# Side-chain swaps in a nanobody against a Thermotogae DUF3795 protein

The target, a DUF3795 domain-containing protein from Thermotogae: MDWVSSLRGYCGIDCGECNAYKATVNKDNALKAKTAAKWNEQLGTNMKPEELTCLGCKSNVNIRYCSECHIKACNETKGTEICSDCDSYPCDQITDFLKHMPEVKALLDQLYDIRKRFSK

The starting binder, a nanobody (VHH): QVQLQESGGGSVQAGGSLRLSCVASGSHFSNYIIDWYRQAPGKQRELVAGIFRSGSTNYGDFVKGRFTISRDNAKNTVYLQMDSLKPEDTAVYYCAALNKPPGYEGPPYWGHGTQVTVSS

Folding the sequences together gives this model.
Amino acid sequence: MDWVSSLRGYCGIDCGECNAYKATVNKDNALKAKTAAKWNEQLGTNMKPEELTCLGCKSNVNIRYCSECHIKACNETKGTEICSDCDSYPCDQITDFLKHMPEVKALLDQLYDIRKRFSK
Amino acid sequence: QVQLQESGGGSVQAGGSLRLSCVASGSHFSNYIIDWYRQAPGKQRELVAGIFRSGSTNYGDFVKGRFTISRDNAKNTVYLQMDSLKPEDTAVYYCAALNKPPGYEGPPYWGHGTQVTVSS
Repeated sequence: MDWVSSLRGYCGIDCGECNAYKATVNKDNALKAKTAAKWNEQLGTNMKPEELTCLGCKSNVNIRYCSECHIKACNETKGTEICSDCDSYPCDQITDFLKHMPEVKALLDQLYDIRKRFSK
Repeated sequence: QVQLQESGGGSVQAGGSLRLSCVASGSHFSNYIIDWYRQAPGKQRELVAGIFRSGSTNYGDFVKGRFTISRDNAKNTVYLQMDSLKPEDTAVYYCAALNKPPGYEGPPYWGHGTQVTVSS
């Protein structure tokens, strides 16, 4: 299923809206440094700006946490393009992953319902 | 949801060794990135070591080969072997479990911390 944004990740998050992605594709080193500082302050981490290079989770260039993401690995193993395509949706893993992002969960719920209504 | 408990801290003379353990309760431990952070009084928290879902690892620059992180998914445990300890390593050591990229709402799961004190 093709999305208008084309950068929708396996988990439903839009990688095109991520500042790491934006900084990478725009070659914006100032944004990359600012984003690293902001994330580190908010989350207690210490990422370096060079660790933010990312072209989306469905590419081969990801930040540390995206390259090792268990949601990505699960979808790749099952051959699905998004968690709402999985017959087991919603599972405990995606529910825990999105518990602080209810708008993304709502999107996946809608996509799942649409798929179930129009599939045989 | 995961809860983390550190152990293995204590007092040791410079040049000595300690092994920290981080035991997780809850499901999906093997899907988490587990990091060790440390924080000395008046200093910012800093990454000591991290271990990914795949088993790959990274270390803070100050570690310089002295520490080794490992995981045992059957025991829901991550270890930090600390050798050649220096007084500068004195800090509270925290483990953290992460299941999603930085920049999204929702904190890592943090442990309570364990004190490491290295005397000259």

The site is mostly helical, mixing nonpolar target residues (W39, L43, Y65, F97) with polar and charged ones (R64, E68, H70, Q93, D96). All three of the binder's recognition loops, CDR1 to CDR3, reach it.

Numbering is sequential along each chain, with no antibody scheme. Every structure and binding outcome here is computed rather than measured. Each swap is made on the best design so far, called the parent.

## Trial 1: Y104→F

Does Y104→F hurt or help binding to the target?

Prediction: It helps. In CDR3, the tyrosine rests against target I13. Phenylalanine keeps that contact and adds target F97, while binder R45 gains a hydrogen bond to the backbone of target Q42. These nonpolar neighbors probably suit a ring without a hydroxyl. The swap is kept.

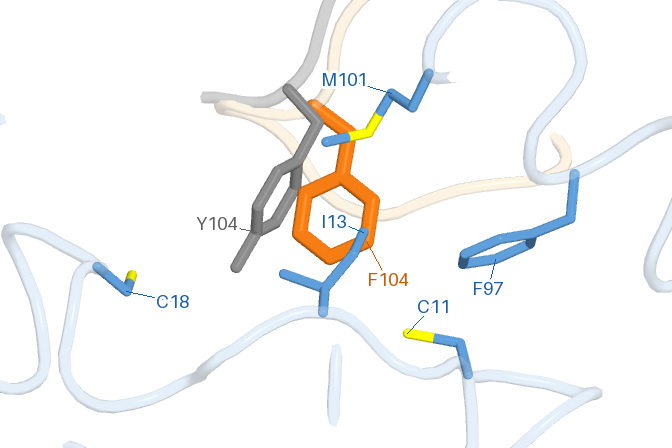
Y104→F near target I13 and F97, with the old side chain gray, the new one orange and target residues blue. Dashes in these pictures mark polar contacts in a single prediction; only those that persist from model to model count as bonds in the text.

## Trial 2: Y109→L

If Y109→L were the only difference from the parent, would binding remain the same?

Prediction: No, it would decrease. This CDR3 tyrosine hydrogen-bonds to target D96 and K99. Leucine, shorter and nonpolar, has little to offer those charged residues and makes no lasting contact. Binder R45 also loses its bond to target Q42. Y109 stays.

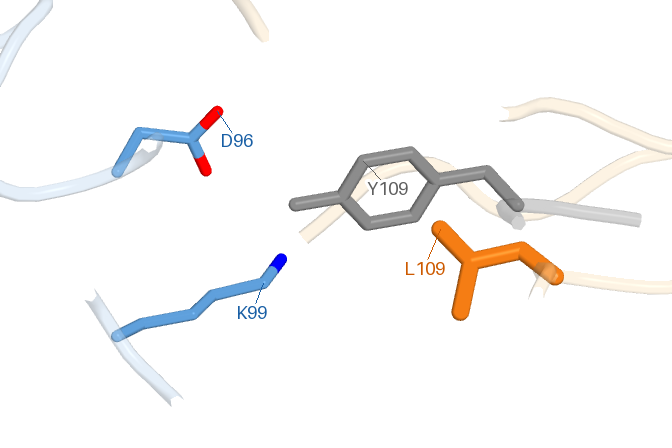
Y109→L beside target D96 and K99.

## Trial 3: I34→M

What happens to binding if we go with I34→M?

Prediction: It improves. Neither side chain at this CDR1 position holds a contact with the target. Elsewhere, binder F104 gains contact with target C11, and the bond from binder R45 to target Q42 is lost. The effect may be indirect, through packing within the nanobody, but the contacts do not settle it. M34 is carried forward.

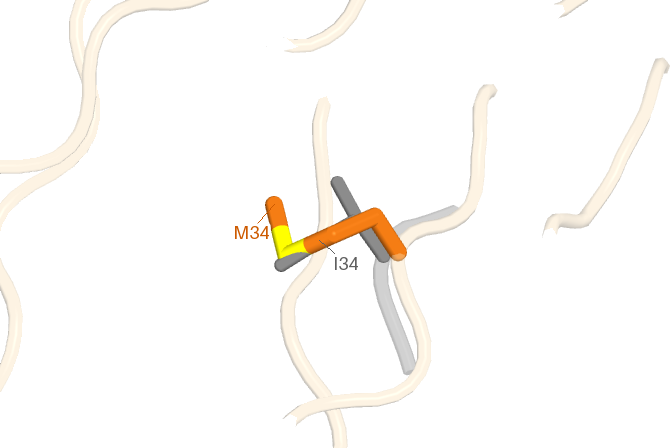
I34→M, with no target residue close enough to draw.

## Trial 4: N31→S

Does N31→S hurt or help binding?

Prediction: Neither. Asparagine in CDR1 lies against target H70 and hydrogen-bonds to target Q93. Serine, also small and polar, does the same jobs, which may explain the tie. It adds a backbone hydrogen bond to H70, and binder D61 bonds to target N46, without evident benefit. The parent keeps N31.

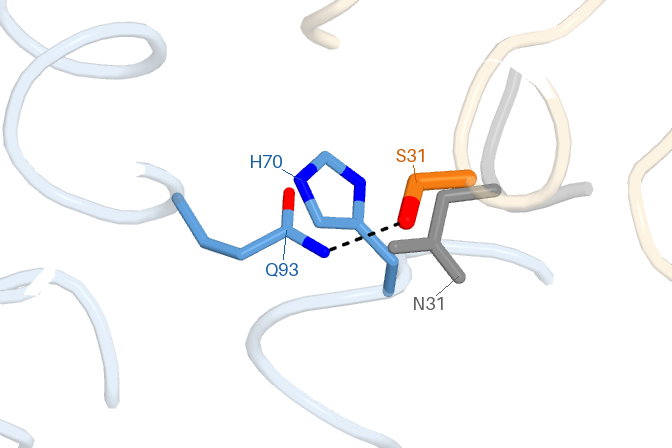
N31→S beside target H70 and Q93.

## Trial 5: Y59→N

With Y59→N as the only change, would binding stay the same?

Prediction: Yes, about the same. This CDR2 tyrosine only grazes target N46, so there is probably little to lose. The shorter asparagine falls out of contact, while binder D61 picks up a hydrogen bond to that target residue. Y59 stays.

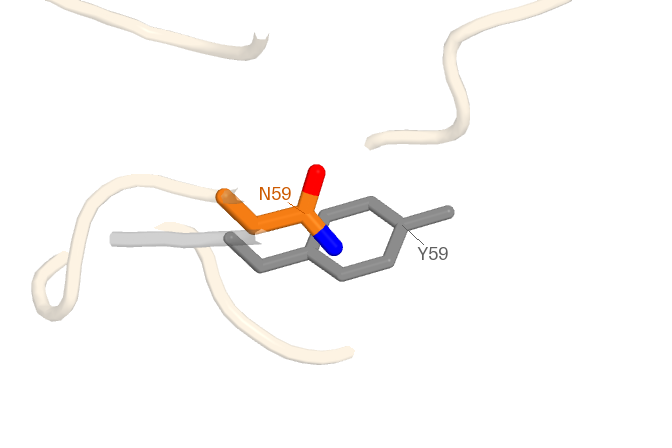
Y59→N, with no target residue near enough to show.

## Trial 6: P108→A

What happens to binding with P108→A?

Prediction: It improves. The CDR3 proline has no stable target contact, and alanine merely brushes target L43. More changes in the binder's framework: R45 bonds to the backbone of target Q42 and L43, while binder Y37 trades its bond to the L43 backbone for contact with target T45. Back in CDR3, P101 leaves target C66 and F97. Removing a rigid proline may let loop and framework settle differently. A108 joins the parent.

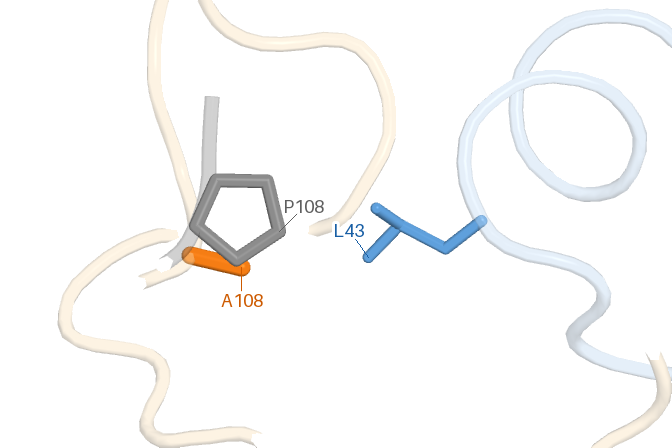
P108→A beside target L43.

## Trial 7: R53→H

Does R53→H hurt or help binding?

Prediction: It hurts badly. Arginine in CDR2 lies against target H70. Histidine keeps that contact, adds target C69 and bonds to the backbone of target E68, but the whole binder shifts. Binder Y37 loses target L43 and G44, and binder H28 moves from target Q93 to D96. New contacts, including a salt bridge from binder D35 to target R64, apparently fail to compensate. R53 stays.

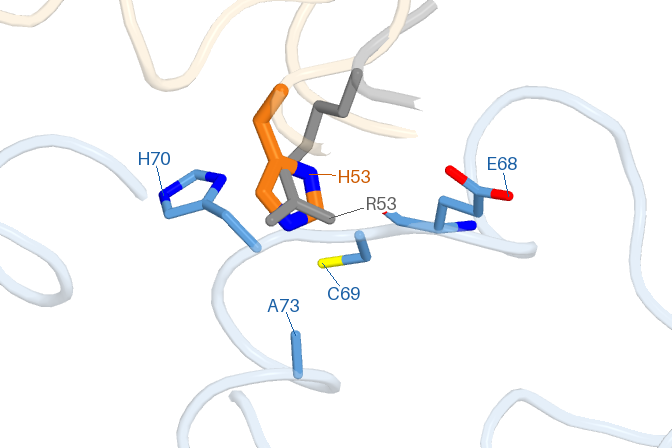
R53→H among target E68, C69, H70 and A73.

## Trial 8: G106→S

If only G106→S set a design apart from the parent, would binding remain the same?

Prediction: Yes, roughly. The CDR3 glycine skims target H100, and serine's added side chain meets it more fully. However, binder E105 loses its own contact with H100, so the changes may cancel. The parent keeps G106.

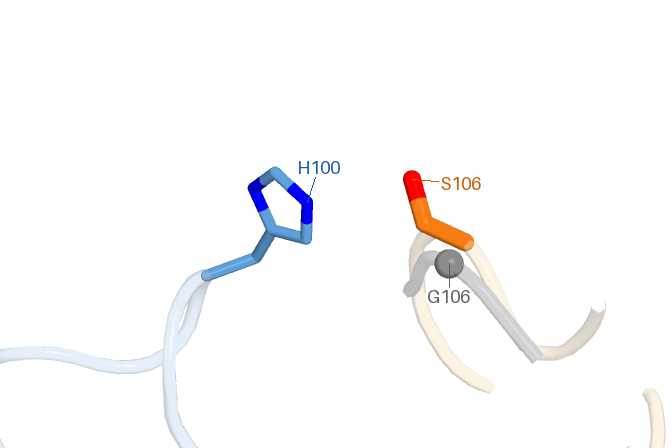
G106→S beside target H100.

## Trial 9: N99→F

What happens to binding if we choose N99→F?

Prediction: It gets much weaker. Asparagine in CDR3 hydrogen-bonds to target D96 and sits against target F97. Phenylalanine touches both, plus target H70, but its ring cannot supply that bond. Covering a carboxylate with a nonpolar group is probably costly. Binder Y37 also loses contact with target G44 and T45. N99 stays.

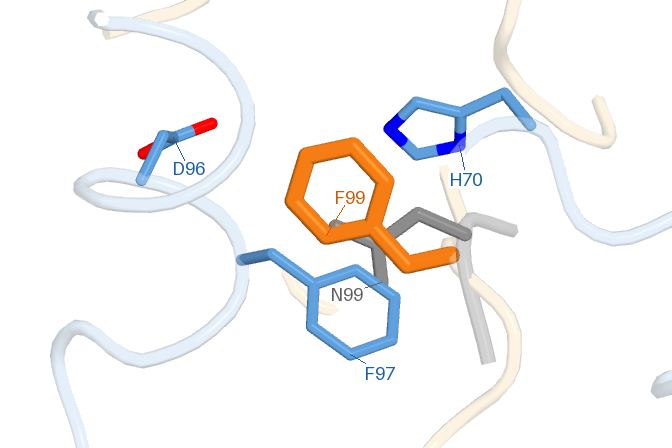
N99→F among target H70, D96 and F97.

## Trial 10: P102→F

Does P102→F hurt or help binding?

Prediction: It hurts. This CDR3 proline nestles among target W39, L43 and Y65. Phenylalanine retains them and reaches target M47 and I63, but the framework contacts rearrange, with binder R45 losing its bond to target Q42. Although the patch is nonpolar, proline's compact ring or its hold on loop shape may matter more than extra surface. P102 stays.

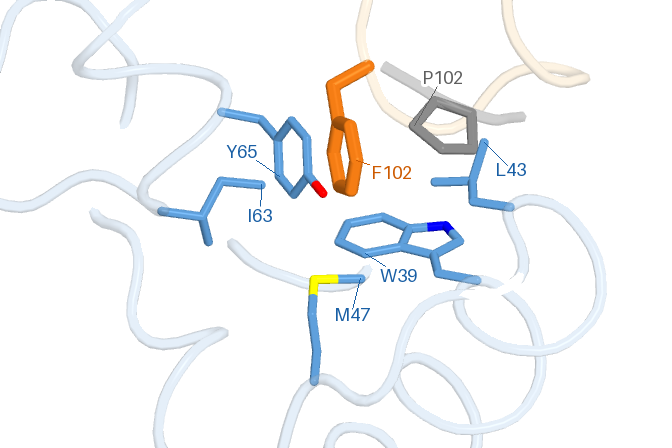
P102→F among target W39, L43, M47, I63 and Y65, with the old binder laid onto the new pose.

## Trial 11: F52→I

Would binding remain the same with F52→I alone?

Prediction: No, it would decrease sharply. The CDR2 phenylalanine lies against target R64, Y65 and E68. With isoleucine, the binder cannot be placed reliably, so there are no new contacts to interpret. A branched side chain may be a poor substitute for a flat ring here. F52 stays.

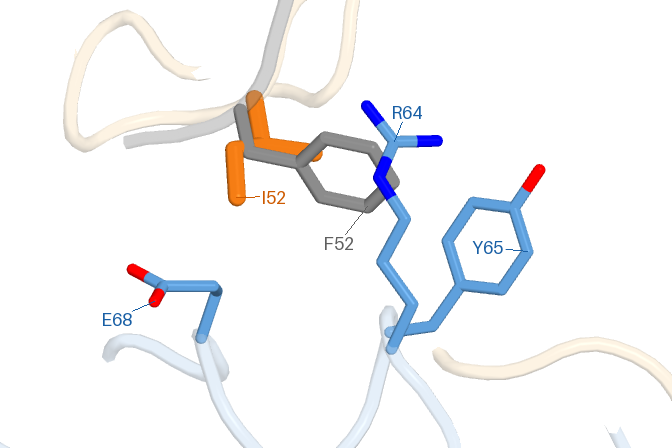
F52→I with target R64, Y65 and E68.

## Trial 12: S56→N

What happens to binding with S56→N?

Prediction: Nothing really; it is roughly unchanged. Serine in CDR2 hydrogen-bonds to target R64 and E68, whereas asparagine only grazes E68. Binder T57 loses its backbone bond to R64, and binder Q1 gains a bond to target K99. The lost bonds may be worth little because water can replace them. S56 stays.

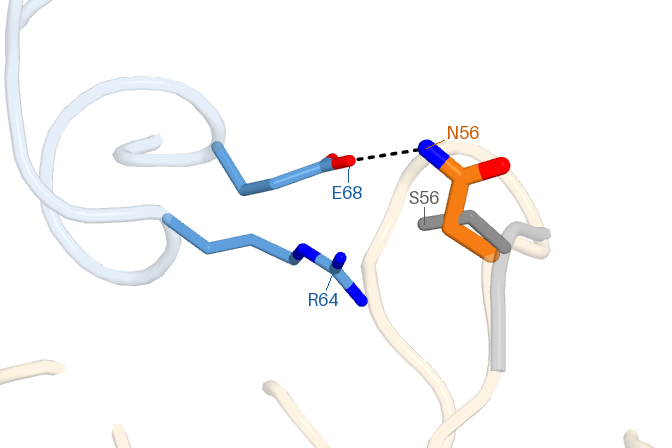
S56→N beside target R64 and E68.

## Trial 13: Y109→F

Does Y109→F hurt or help binding?

Prediction: It hurts greatly. Without its hydroxyl, this CDR3 ring loses the hydrogen bonds to target D96 and K99 and hardly reaches D96. Binder R45 also lets go of target L43. Together with Y109→L, this suggests that the hydroxyl matters, though the contacts do not clearly explain why phenylalanine costs its parent more. Y109 stays.

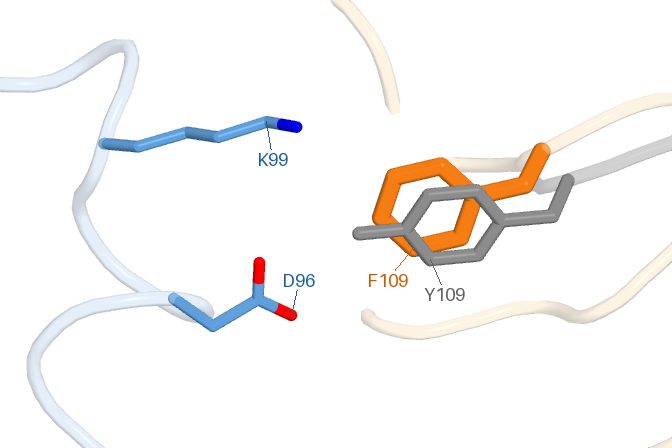
Y109→F beside target D96 and K99.

## Trial 14: S54→K

If S54→K were the sole change, would binding remain the same?

Prediction: No, it would fall steeply. This CDR2 serine hydrogen-bonds to target E68 through both backbone and side chain. Lysine keeps the backbone bond and lies along the glutamate but forms no salt bridge, despite its opposite charge. It is probably too long to place its amine where the hydroxyl sits. Binder Y37 also loses target G44 and T45. S54 stays.

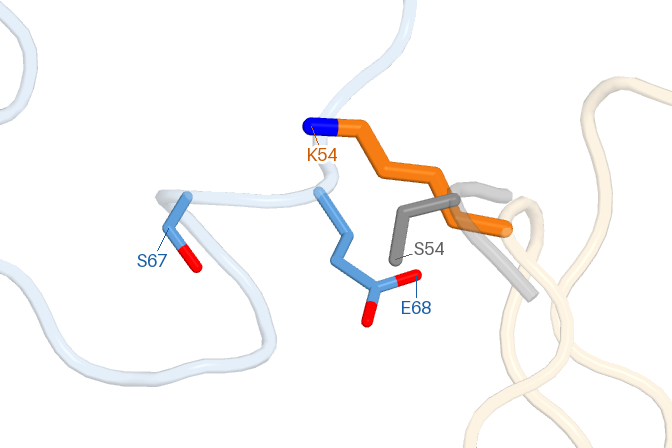
S54→K beside target S67 and E68.

## Trial 15: F52→Y

What happens to binding if we go with F52→Y?

Prediction: It gets far weaker. Tyrosine keeps this CDR2 ring's contacts with target R64 and E68 but loses target Y65, and binder T57 loses its backbone bond to R64. The hydroxyl may nudge the ring out of place. Taken with F52→I, this points to a close fit that being aromatic or nonpolar does not guarantee. F52 stays.

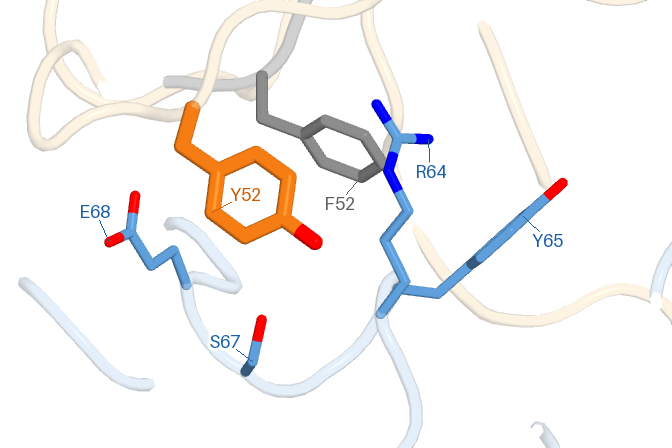
F52→Y among target R64, Y65, S67 and E68.

## Trial 16: S56→G

Does S56→G hurt or help binding?

Prediction: Neither. Glycine gives up the CDR2 serine's bonds to target R64 and E68 and only skims R64. Binder T57 loses its bond to R64, while binder Q1 and R53 gain bonds to target K99 and the E68 backbone, respectively. As with S56→N, serine's bonds look dispensable. The parent is unchanged.

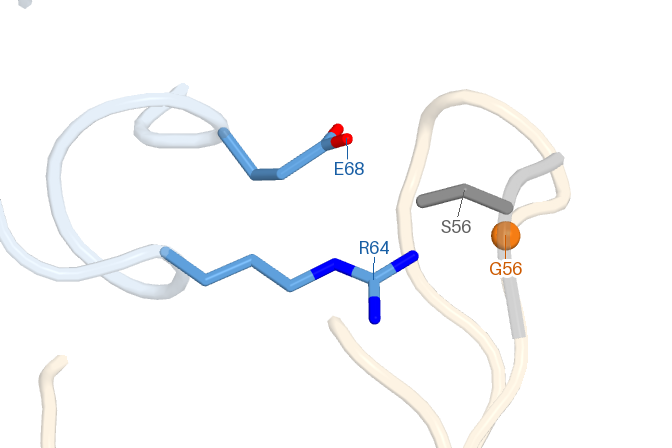
S56→G beside target R64 and E68.

## The resulting design: I34→M/Y104→F/P108→A

The best design overall: QVQLQESGGGSVQAGGSLRLSCVASGSHFSNYIMDWYRQAPGKQRELVAGIFRSGSTNYGDFVKGRFTISRDNAKNTVYLQMDSLKPEDTAVYYCAALNKPPGFEGPAYWGHGTQVTVSS

It is predicted to bind far better than the starting nanobody, and its interface is modelled with confidence.

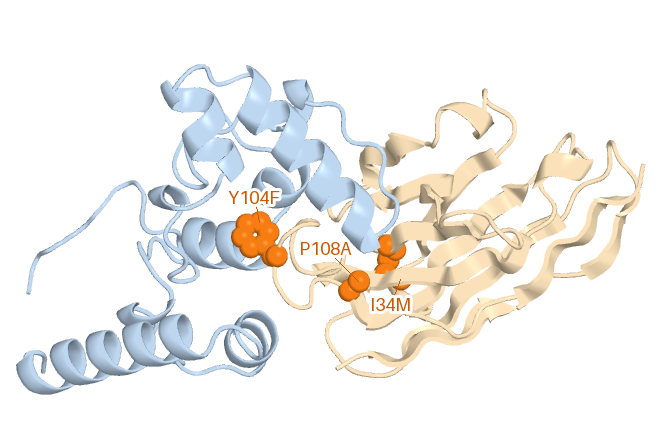
The final complex, with the target pale blue, the binder pale orange and the I34→M/Y104→F/P108→A side chains as orange spheres.

## What this target wants from a binder

On the nonpolar surfaces, the predictions favor closely fitting rings: binder F52 against target R64, Y65 and E68, compact binder P102 among target W39, L43 and Y65, and binder F104 beside target I13. At the acidic residues, they favor well-placed neutral hydrogen-bond donors, with binder S54 for target E68 and binder N99 and Y109 for target D96. Beside target H70, they prefer arginine to histidine at binder position 53.

Binder M34 and A108 appear to help indirectly, while framework Y37, R45, L47 and W110 meet the target's Q42 to T45 stretch. Binder positions 31, 56, 59 and 106 tolerate the swaps tried, without predicted gain.

The predictions argue against replacing the donors at binder positions 54, 99 and 109 with long charged or nonpolar side chains, altering the ring at 52, or adding bulk at 102. They also favor judging each swap by its neighbors: removing a tyrosine hydroxyl helps beside nonpolar target I13 and hurts greatly beside charged target D96 and K99.